Designing a nanobody against a C_GCAxxG_C_C family protein

The target is a C_GCAxxG_C_C family protein from Eubacteriales.

Target sequence: MNREQAARKKHNSGYSCASAVYSAFNDVVSGTSPIPRSEDGKCGAVLAAEKVLRQLGYNSQAFDQQFVRQFGSLKCDELRRARYSCNDLVGVAADFAAKTINN

Starting nanobody, numbered sequentially: QVQLVESGGGLVQAGGSLRLSCAASGFISGFKIIAWYRQAPGKEREWVAAIRNSEDEIKYADSVKGRFTISRDNAKNTVYLQMNSLKPEDTAVYYCYVFSTREYWGQGTQVTVSA

Predicted complex (target, then binder):
């Protein structure tokens, strides 16, 4: 099961957006650090993906740029106004983080 | 409980050099990731350089490649960032970061590069 499928499945089973994305990388990130709550209004899926990349030593700038190209924003309120589903945000965030690690 | 203390920041002219130090209260050889981040006024914190301990792999942001060098001294529990050929764009607060099972951040040290 790839990272996107794992994150979507966890989200569908009741995980928050942030927890679903972060836990999709449990095999490579092994921390008990709390998932941060939104600062600057950033989407929880984005914050979790950035945390994964930080904890694996990767620059998250490419992830952020790719996410903005796909959805137009990193901000929760703007994404909600555009009516994107939270499950899609979760899945794509996990996918883009995985692609950043594999590059 | 790991504490990180940065030092070595200051005011320097463009083209100059500074060496930042980050003293850790715990063994840095036991951390998975050791990194430097920076934050300029009005901008988000950005990744600068990292050491991935398990692979002894060092990576740099494109904007600093060839100018900055991250290193560590395990005997002194200290992480360094050697910054050469400094540019005004490098002006920022620089933060030391380590990760093991928890994330730890230092308080930051100001670097100001004048034209």
């Amino acid at each position: 099961m790839n990272r996107e499928q794992a994150a979507r499945k966890k989200h569908n089973s009741g995980y928050s957006c942030a927890s679903a994305v972060y836990s999709a990388f449990n095999d490579v990130v092994s921390g008990t650090s709390p998932i941060p709550r939104s600062e600057d209004g950033k989407c929880g899926a984005v914050l979790a993906a950035e945390k994964v990349l930080r904890q694996l030593g990767y620059n998250s700038q490419a992830f952020d740029q790719q996410f903005v190209r796909q959805f137009g924003s990193l901000k929760c309120d703007e994404l909600r106004r555009a009516r994107y589903s939270c499950n899609d945000l979760v899945g794509v965030a996990a996918d883009f983080a995985a692609k950043t690690i594999n590059n | 409980q790991v504490q990180l203390v940065e030092s070595g920041g200051g005011l320097v002219q463009a083209g100059g050099s500074l060496r930042l130090s980050c003293a850790a209260s715990g063994f840095i050889s036991g951390f998975k990731i050791i990194a430097w981040y920076r934050q300029a006024p009005g901008k988000e914190r950005e990744w600068v350089a990292a050491i991935r301990n398990s692979e002894d792999e060092i990576k740099y942001a494109d904007s600093v490649k060839g100018r900055f060098t991250i290193s560590r001294d395990n005997a002194k529990n200290t992480v360094y960032l050697q910054m050469n050929s400094l540019k005004p764009e490098d002006t920022a607060v620089y933060y030391c970061y380590v990760f093991s099972t928890r994330e730890y951040w230092g308080q930051g040290t100001q670097v100001t590069v004048s034209a």

Every structure and outcome here is a computed prediction, not a laboratory measurement.

The first step is F99→M/T101→V, in the binder's CDR3. F99 rests against target Q55, and T101 shares a backbone hydrogen bond with target T32. The pair is expected to weaken the complex. The variant cannot be placed reliably on the target, and either substitution could be responsible.

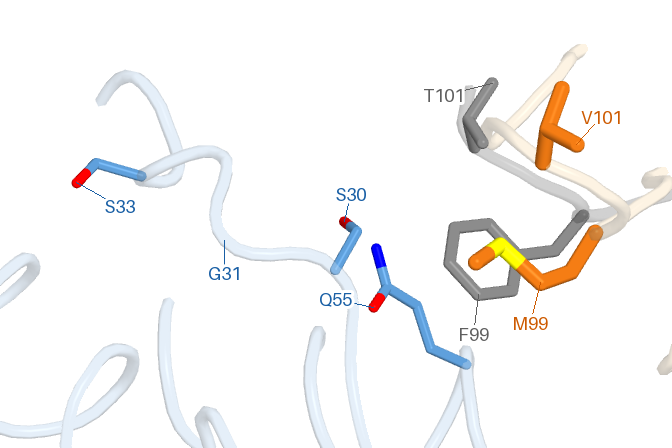
F99→M/T101→V near target S30, G31, S33 and Q55, with old side chains gray, new ones orange and target residues blue. Only one of the repeated predictions is pictured each time, with dashes for its possible hydrogen bonds; some don't hold up in repeat predictions, and the text doesn't count them.

Next, F99→S alone changes the residue against target Q55. It is expected to weaken binding. No dependable pose emerges, perhaps because serine is too small to cover the surface the ring did.

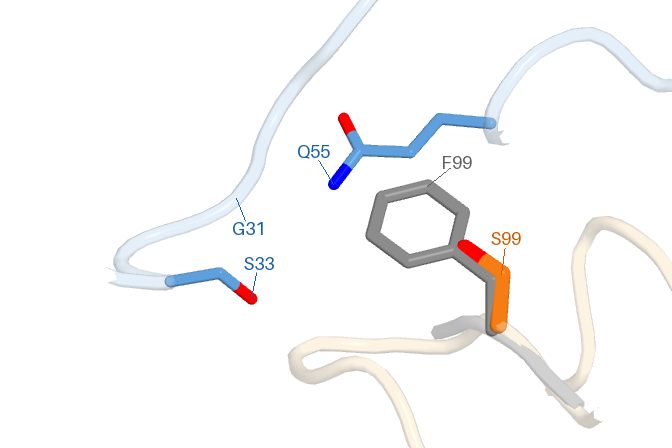
F99→S laid onto the earlier pose, with target G31, S33 and Q55.

Y97→W/R102→Y alters two CDR3 residues: Y97 lies against target R54, and R102 grazes target T32. Calculations indicate that this disfavors complex formation. The binding pose is uncertain, so contacts offer no explanation.

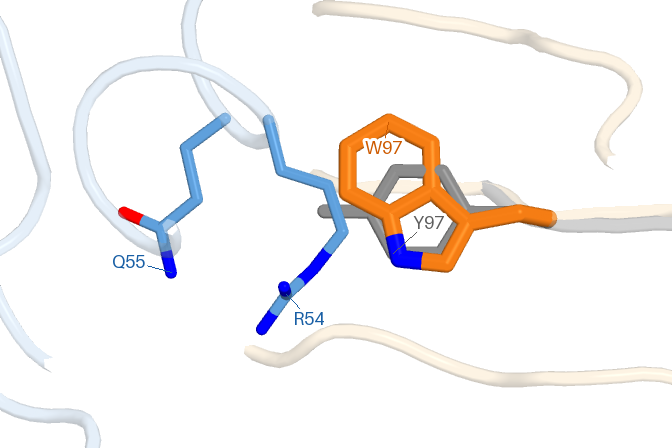
Y97→W with target R54 and Q55.

T101→S/E103→K changes the backbone partner of target T32 and a CDR3 glutamate that forms salt bridges with target K51 and R54 and touches Q55. Predicted affinity drops, and the pose is unresolved. Lysine facing two positive charges is a plausible cause, though it is not tested alone.

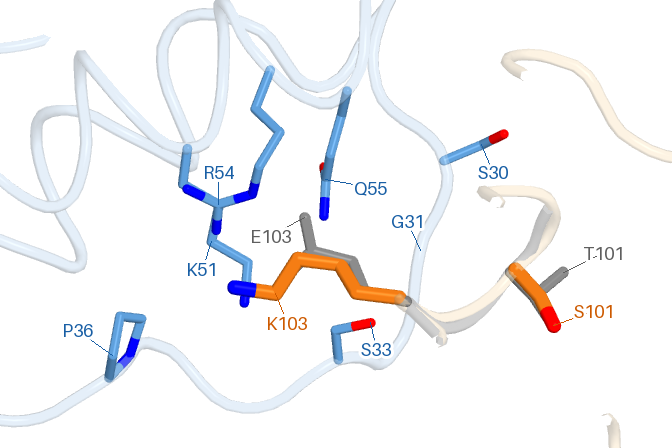
T101→S/E103→K laid onto the earlier pose, with target residues including K51, R54 and Q55.

F99→Y/R102→E revisits the ring against target Q55 and the arginine grazing target T32. On this prediction, binding would be much stronger, and the variant becomes the running best. Y99 keeps the Q55 contact and hydrogen bonds to target S30, including its backbone, while E102 hydrogen bonds to T32. Both probably help anchor this polar target loop, apparently outweighing a new approach of binder E44 to the like-charged target E50.

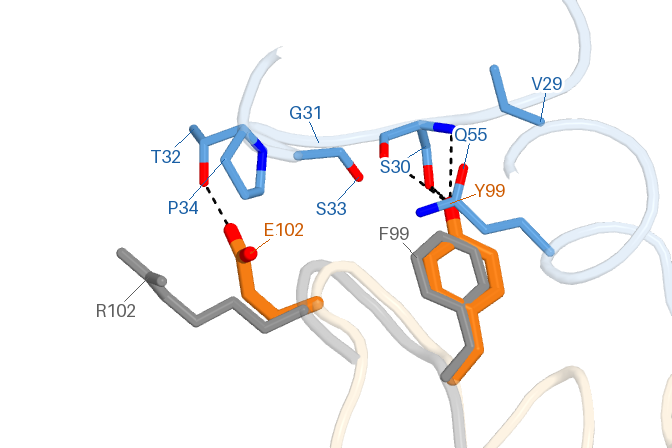
F99→Y/R102→E with target V29 through P34 and Q55.

Y99→Q/S100→N replaces that tyrosine and its CDR3 neighbor, which only brushes target S30. The pair is expected to weaken the complex greatly, and no reliable pose is found. Glutamine can hydrogen bond, but may be unable to stand in for a rigid ring spanning target S30 and Q55.

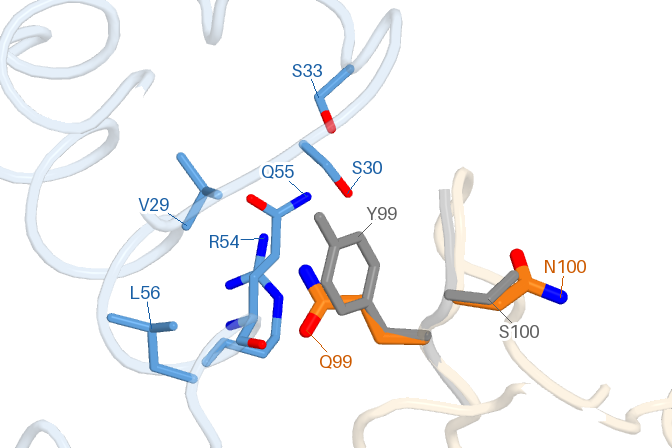
Y99→Q/S100→N laid onto the earlier pose, with target residues including S30 and Q55.

S100→T/T101→S swaps two small binder residues. In the running best, both skim target S30, and T101 also skims G31. Binding is expected to weaken. T100 makes no lasting contact, S101 just reaches S30, and binder R52 gains a hydrogen bond to the backbone of target L56. These shifts do not explain the loss.

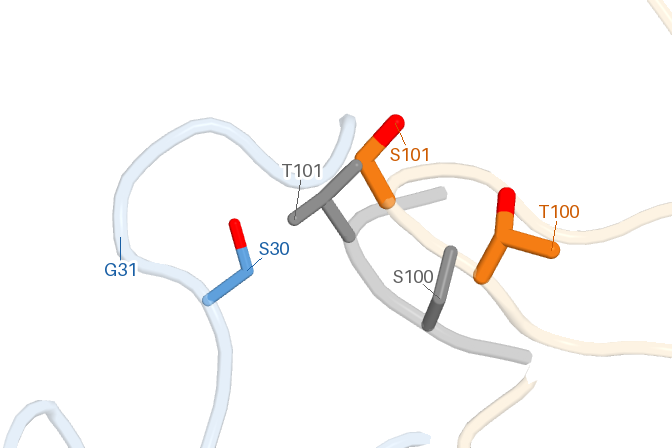
S100→T/T101→S with target S30 and G31.

Y97→F/E102→D trims the binder residues that meet target R54 and T32, respectively. Calculations indicate a roughly neutral effect on complex formation, and the running best stays. F97 still lies against R54, suggesting the hydroxyl is dispensable, while the shorter D102 loses T32 and only brushes target S33. Binder Y99 and E103 gain hydrogen bonds to target Q55, perhaps offsetting the loss of one Y99 bond to S30 and E103's salt bridge to K51.

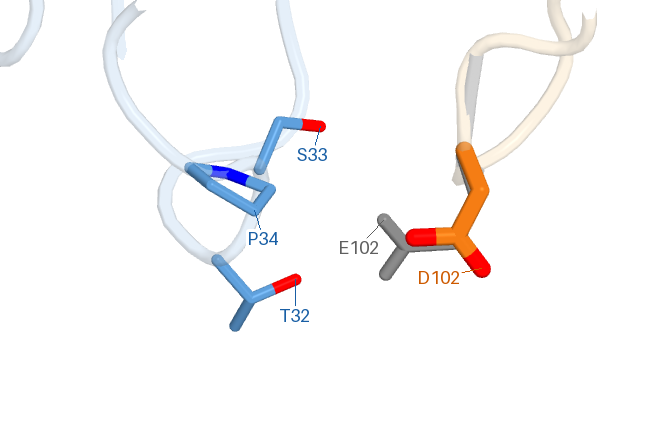
E102→D with target T32, S33 and P34.

Y97→F/Y99→D changes the ring against target R54 and the one spanning target S30 and Q55. Predicted affinity falls sharply, with no trustworthy pose. Since F97 was tolerated in the previous step, the short, charged aspartate is the likelier cause.

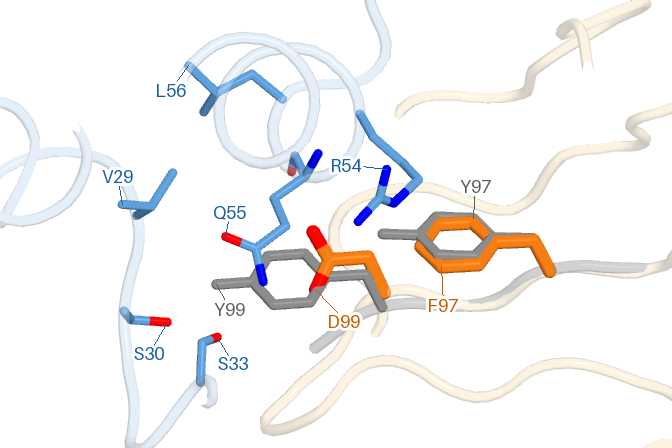
Y97→F/Y99→D laid onto the earlier pose, with target residues including S30, R54 and Q55.

S54→R changes a CDR2 residue with no lasting target contact. On this prediction, binding would be stronger, and the variant becomes the running best. The new arginine makes no lasting contact either. Binder E44 is no longer close to target E50, but binder E103 loses its salt bridge to target K51, so the contacts give no clear reason for the gain.

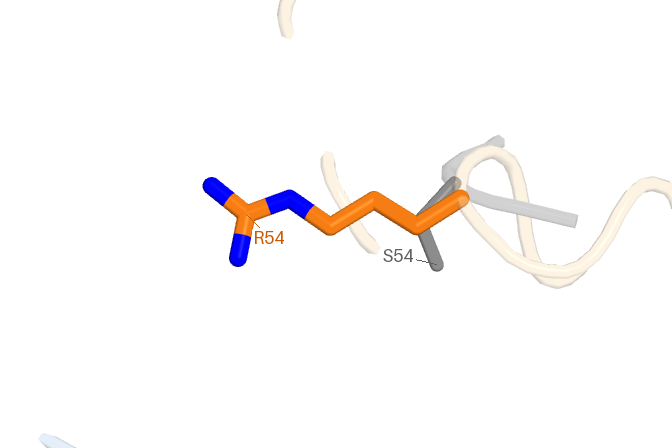
S54→R, with no target residue close enough to draw.

I33→Y/E103→D involves a CDR1 residue nestled against target L56 and G57, and the glutamate that pairs with target R54 and touches Q55. It is expected to weaken the complex considerably. The pose is uncertain: tyrosine may crowd the target backbone, aspartate may fall short of R54, or both.

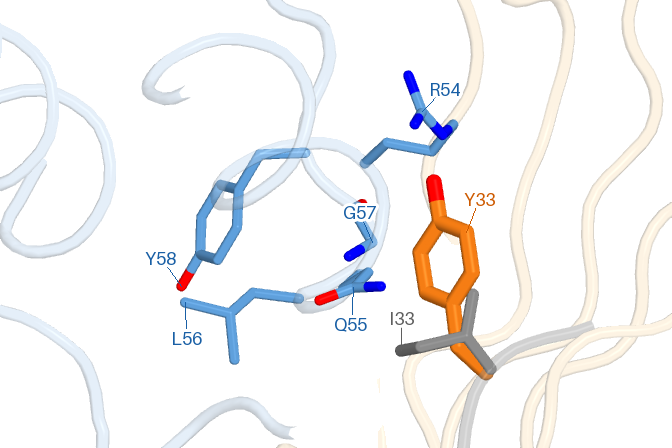
I33→Y laid onto the earlier pose, with target R54 through Y58.

Y99→N alone replaces the tyrosine that bonds to target S30 and leans on Q55. Binding is expected to be far weaker, and the variant finds no dependable placement. This isolates position 99 and suggests that a polar group is not enough without the ring's reach and flat surface.

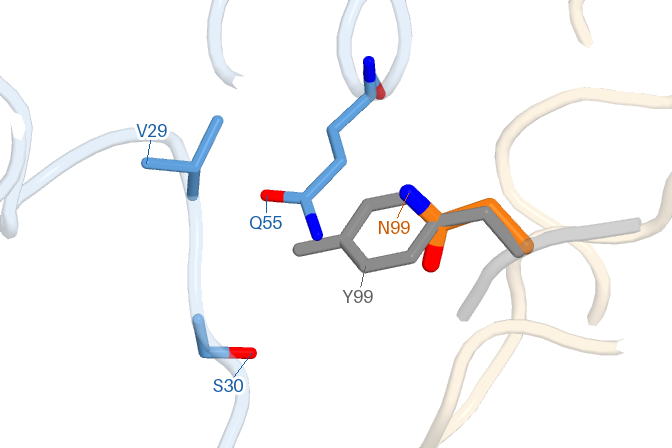
Y99→N laid onto the earlier pose, with target V29, S30 and Q55.

Y97→R/E102→F changes the ring against target R54 and the glutamate now bonded to target T32, backbone included. Calculations indicate that this strongly disfavors complex formation, leaving the pose unresolved. Arginine could repel R54, and phenylalanine's side chain cannot make the glutamate's hydrogen bonds.

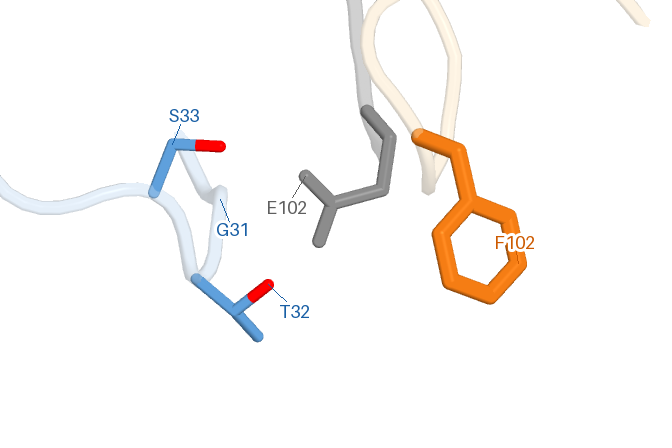
E102→F laid onto the earlier pose, with target G31, T32 and S33.

I33→V/N53→V alters the residue against target L56 and G57, plus a CDR2 residue with no steady contact. Predicted affinity rises, making this the running best. V33 keeps both contacts, and V53 makes none that persist. Binder A50 now meets target G57, binder R52 settles against L56, and binder E103 regains target K51. The smaller V33 may let the surfaces sit closer, though V53 could also contribute.

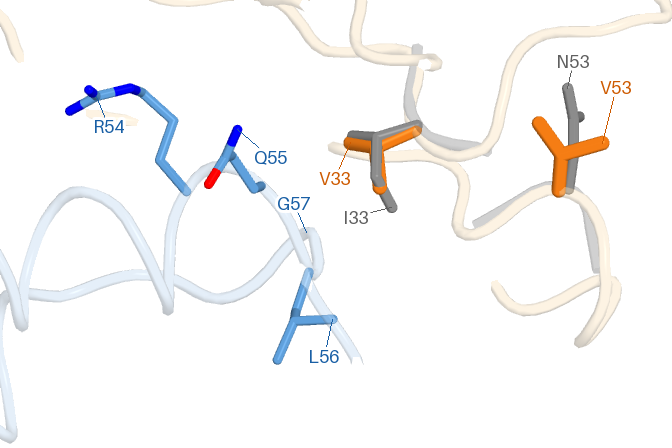
I33→V/N53→V with target R54, Q55, L56 and G57.

R52→G/Y97→T changes the ring against target R54 and a CDR2 arginine that lies along target L56, G57 and Y58, hydrogen bonding to the L56 backbone and to Y58. On this prediction, binding would be much weaker. No reliable pose remains, plausibly because two large contact surfaces disappear together.

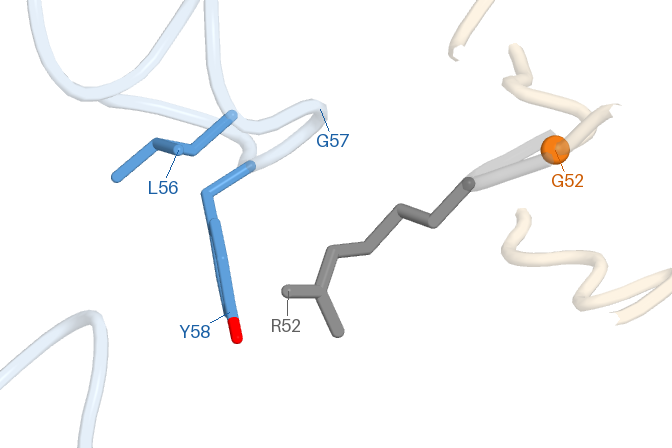
R52→G laid onto the earlier pose, with target L56, G57 and Y58.

Y97→S/E102→W again changes the partner of target R54, along with the glutamate that touches target G31 and bonds to T32. It is expected to weaken the complex greatly. S97 has no steady contact, W102 covers G31 and T32 without hydrogen bonding, and binder E103 loses target Q55. Bulk at 102 apparently cannot make up for these losses.

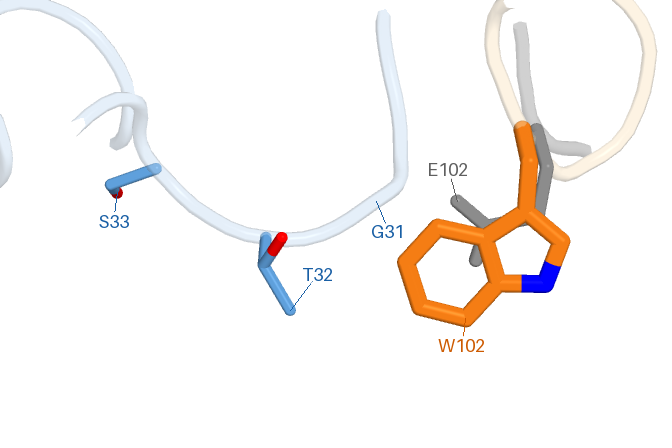
E102→W with target G31, T32 and S33.

A50→T changes the CDR2 alanine against target G57. It is expected to weaken binding. T50 keeps that contact and binder Y99 gains a hydrogen bond to target Q55, but binder W47 loses target Y58 and binder R52 no longer rests against L56. The branched side chain may prop the surfaces apart.

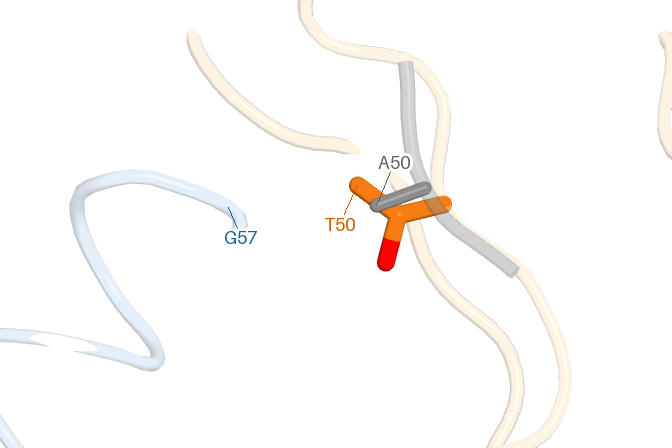
A50→T with target G57.

The best design overall carries I33→V/N53→V/S54→R/F99→Y/R102→E. It has a confidently modelled interface and is predicted to bind much more strongly than the starting nanobody.

Final sequence: QVQLVESGGGLVQAGGSLRLSCAASGFISGFKVIAWYRQAPGKEREWVAAIRVREDEIKYADSVKGRFTISRDNAKNTVYLQMNSLKPEDTAVYYCYVYSTEEYWGQGTQVTVSA

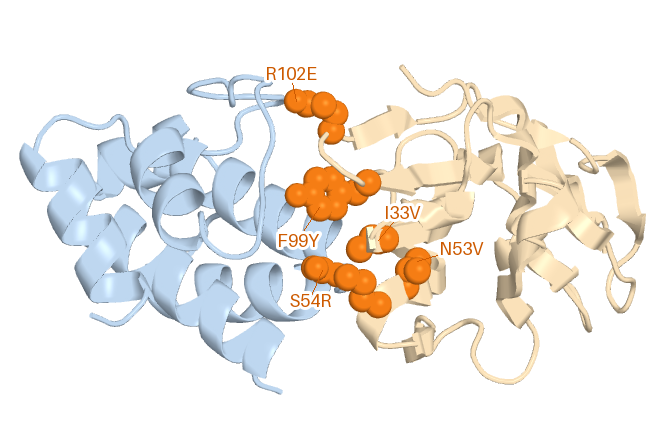
The final complex, with the target pale blue, the binder pale orange and side chains that differ from the start as orange spheres.

The predictions favor a binder that holds the target's S30–T32 loop with hydrogen bonds while covering the helix at K51–L56. Tyrosine at binder position 99 spans the two, and glutamate at 102 bonds to T32, although a variant with aspartate there fares about as well. Target R54 is best surrounded by aromatic rings, from binder Y37, W105 and tyrosine or phenylalanine at 97, with binder E103 supplying salt bridges to it and K51.

Along target L56–N59, the predictions favor compact side chains at binder positions 33 and 50, valine and alanine, beside the long, hydrogen-bonding R52 and the framework's W47. Binder E44 adds a salt bridge to target K42. Binder V53 and R54 belong to the favored design, though neither has a direct contact to explain why.

The clearest things to avoid are a small polar residue at binder position 99 and extra bulk at 50. On weaker evidence from paired substitutions, the predictions also disfavor losing the ring at 97, placing positive charge opposite target K51 and R54, putting aromatics at 33 or 102, and removing the side chain of binder R52.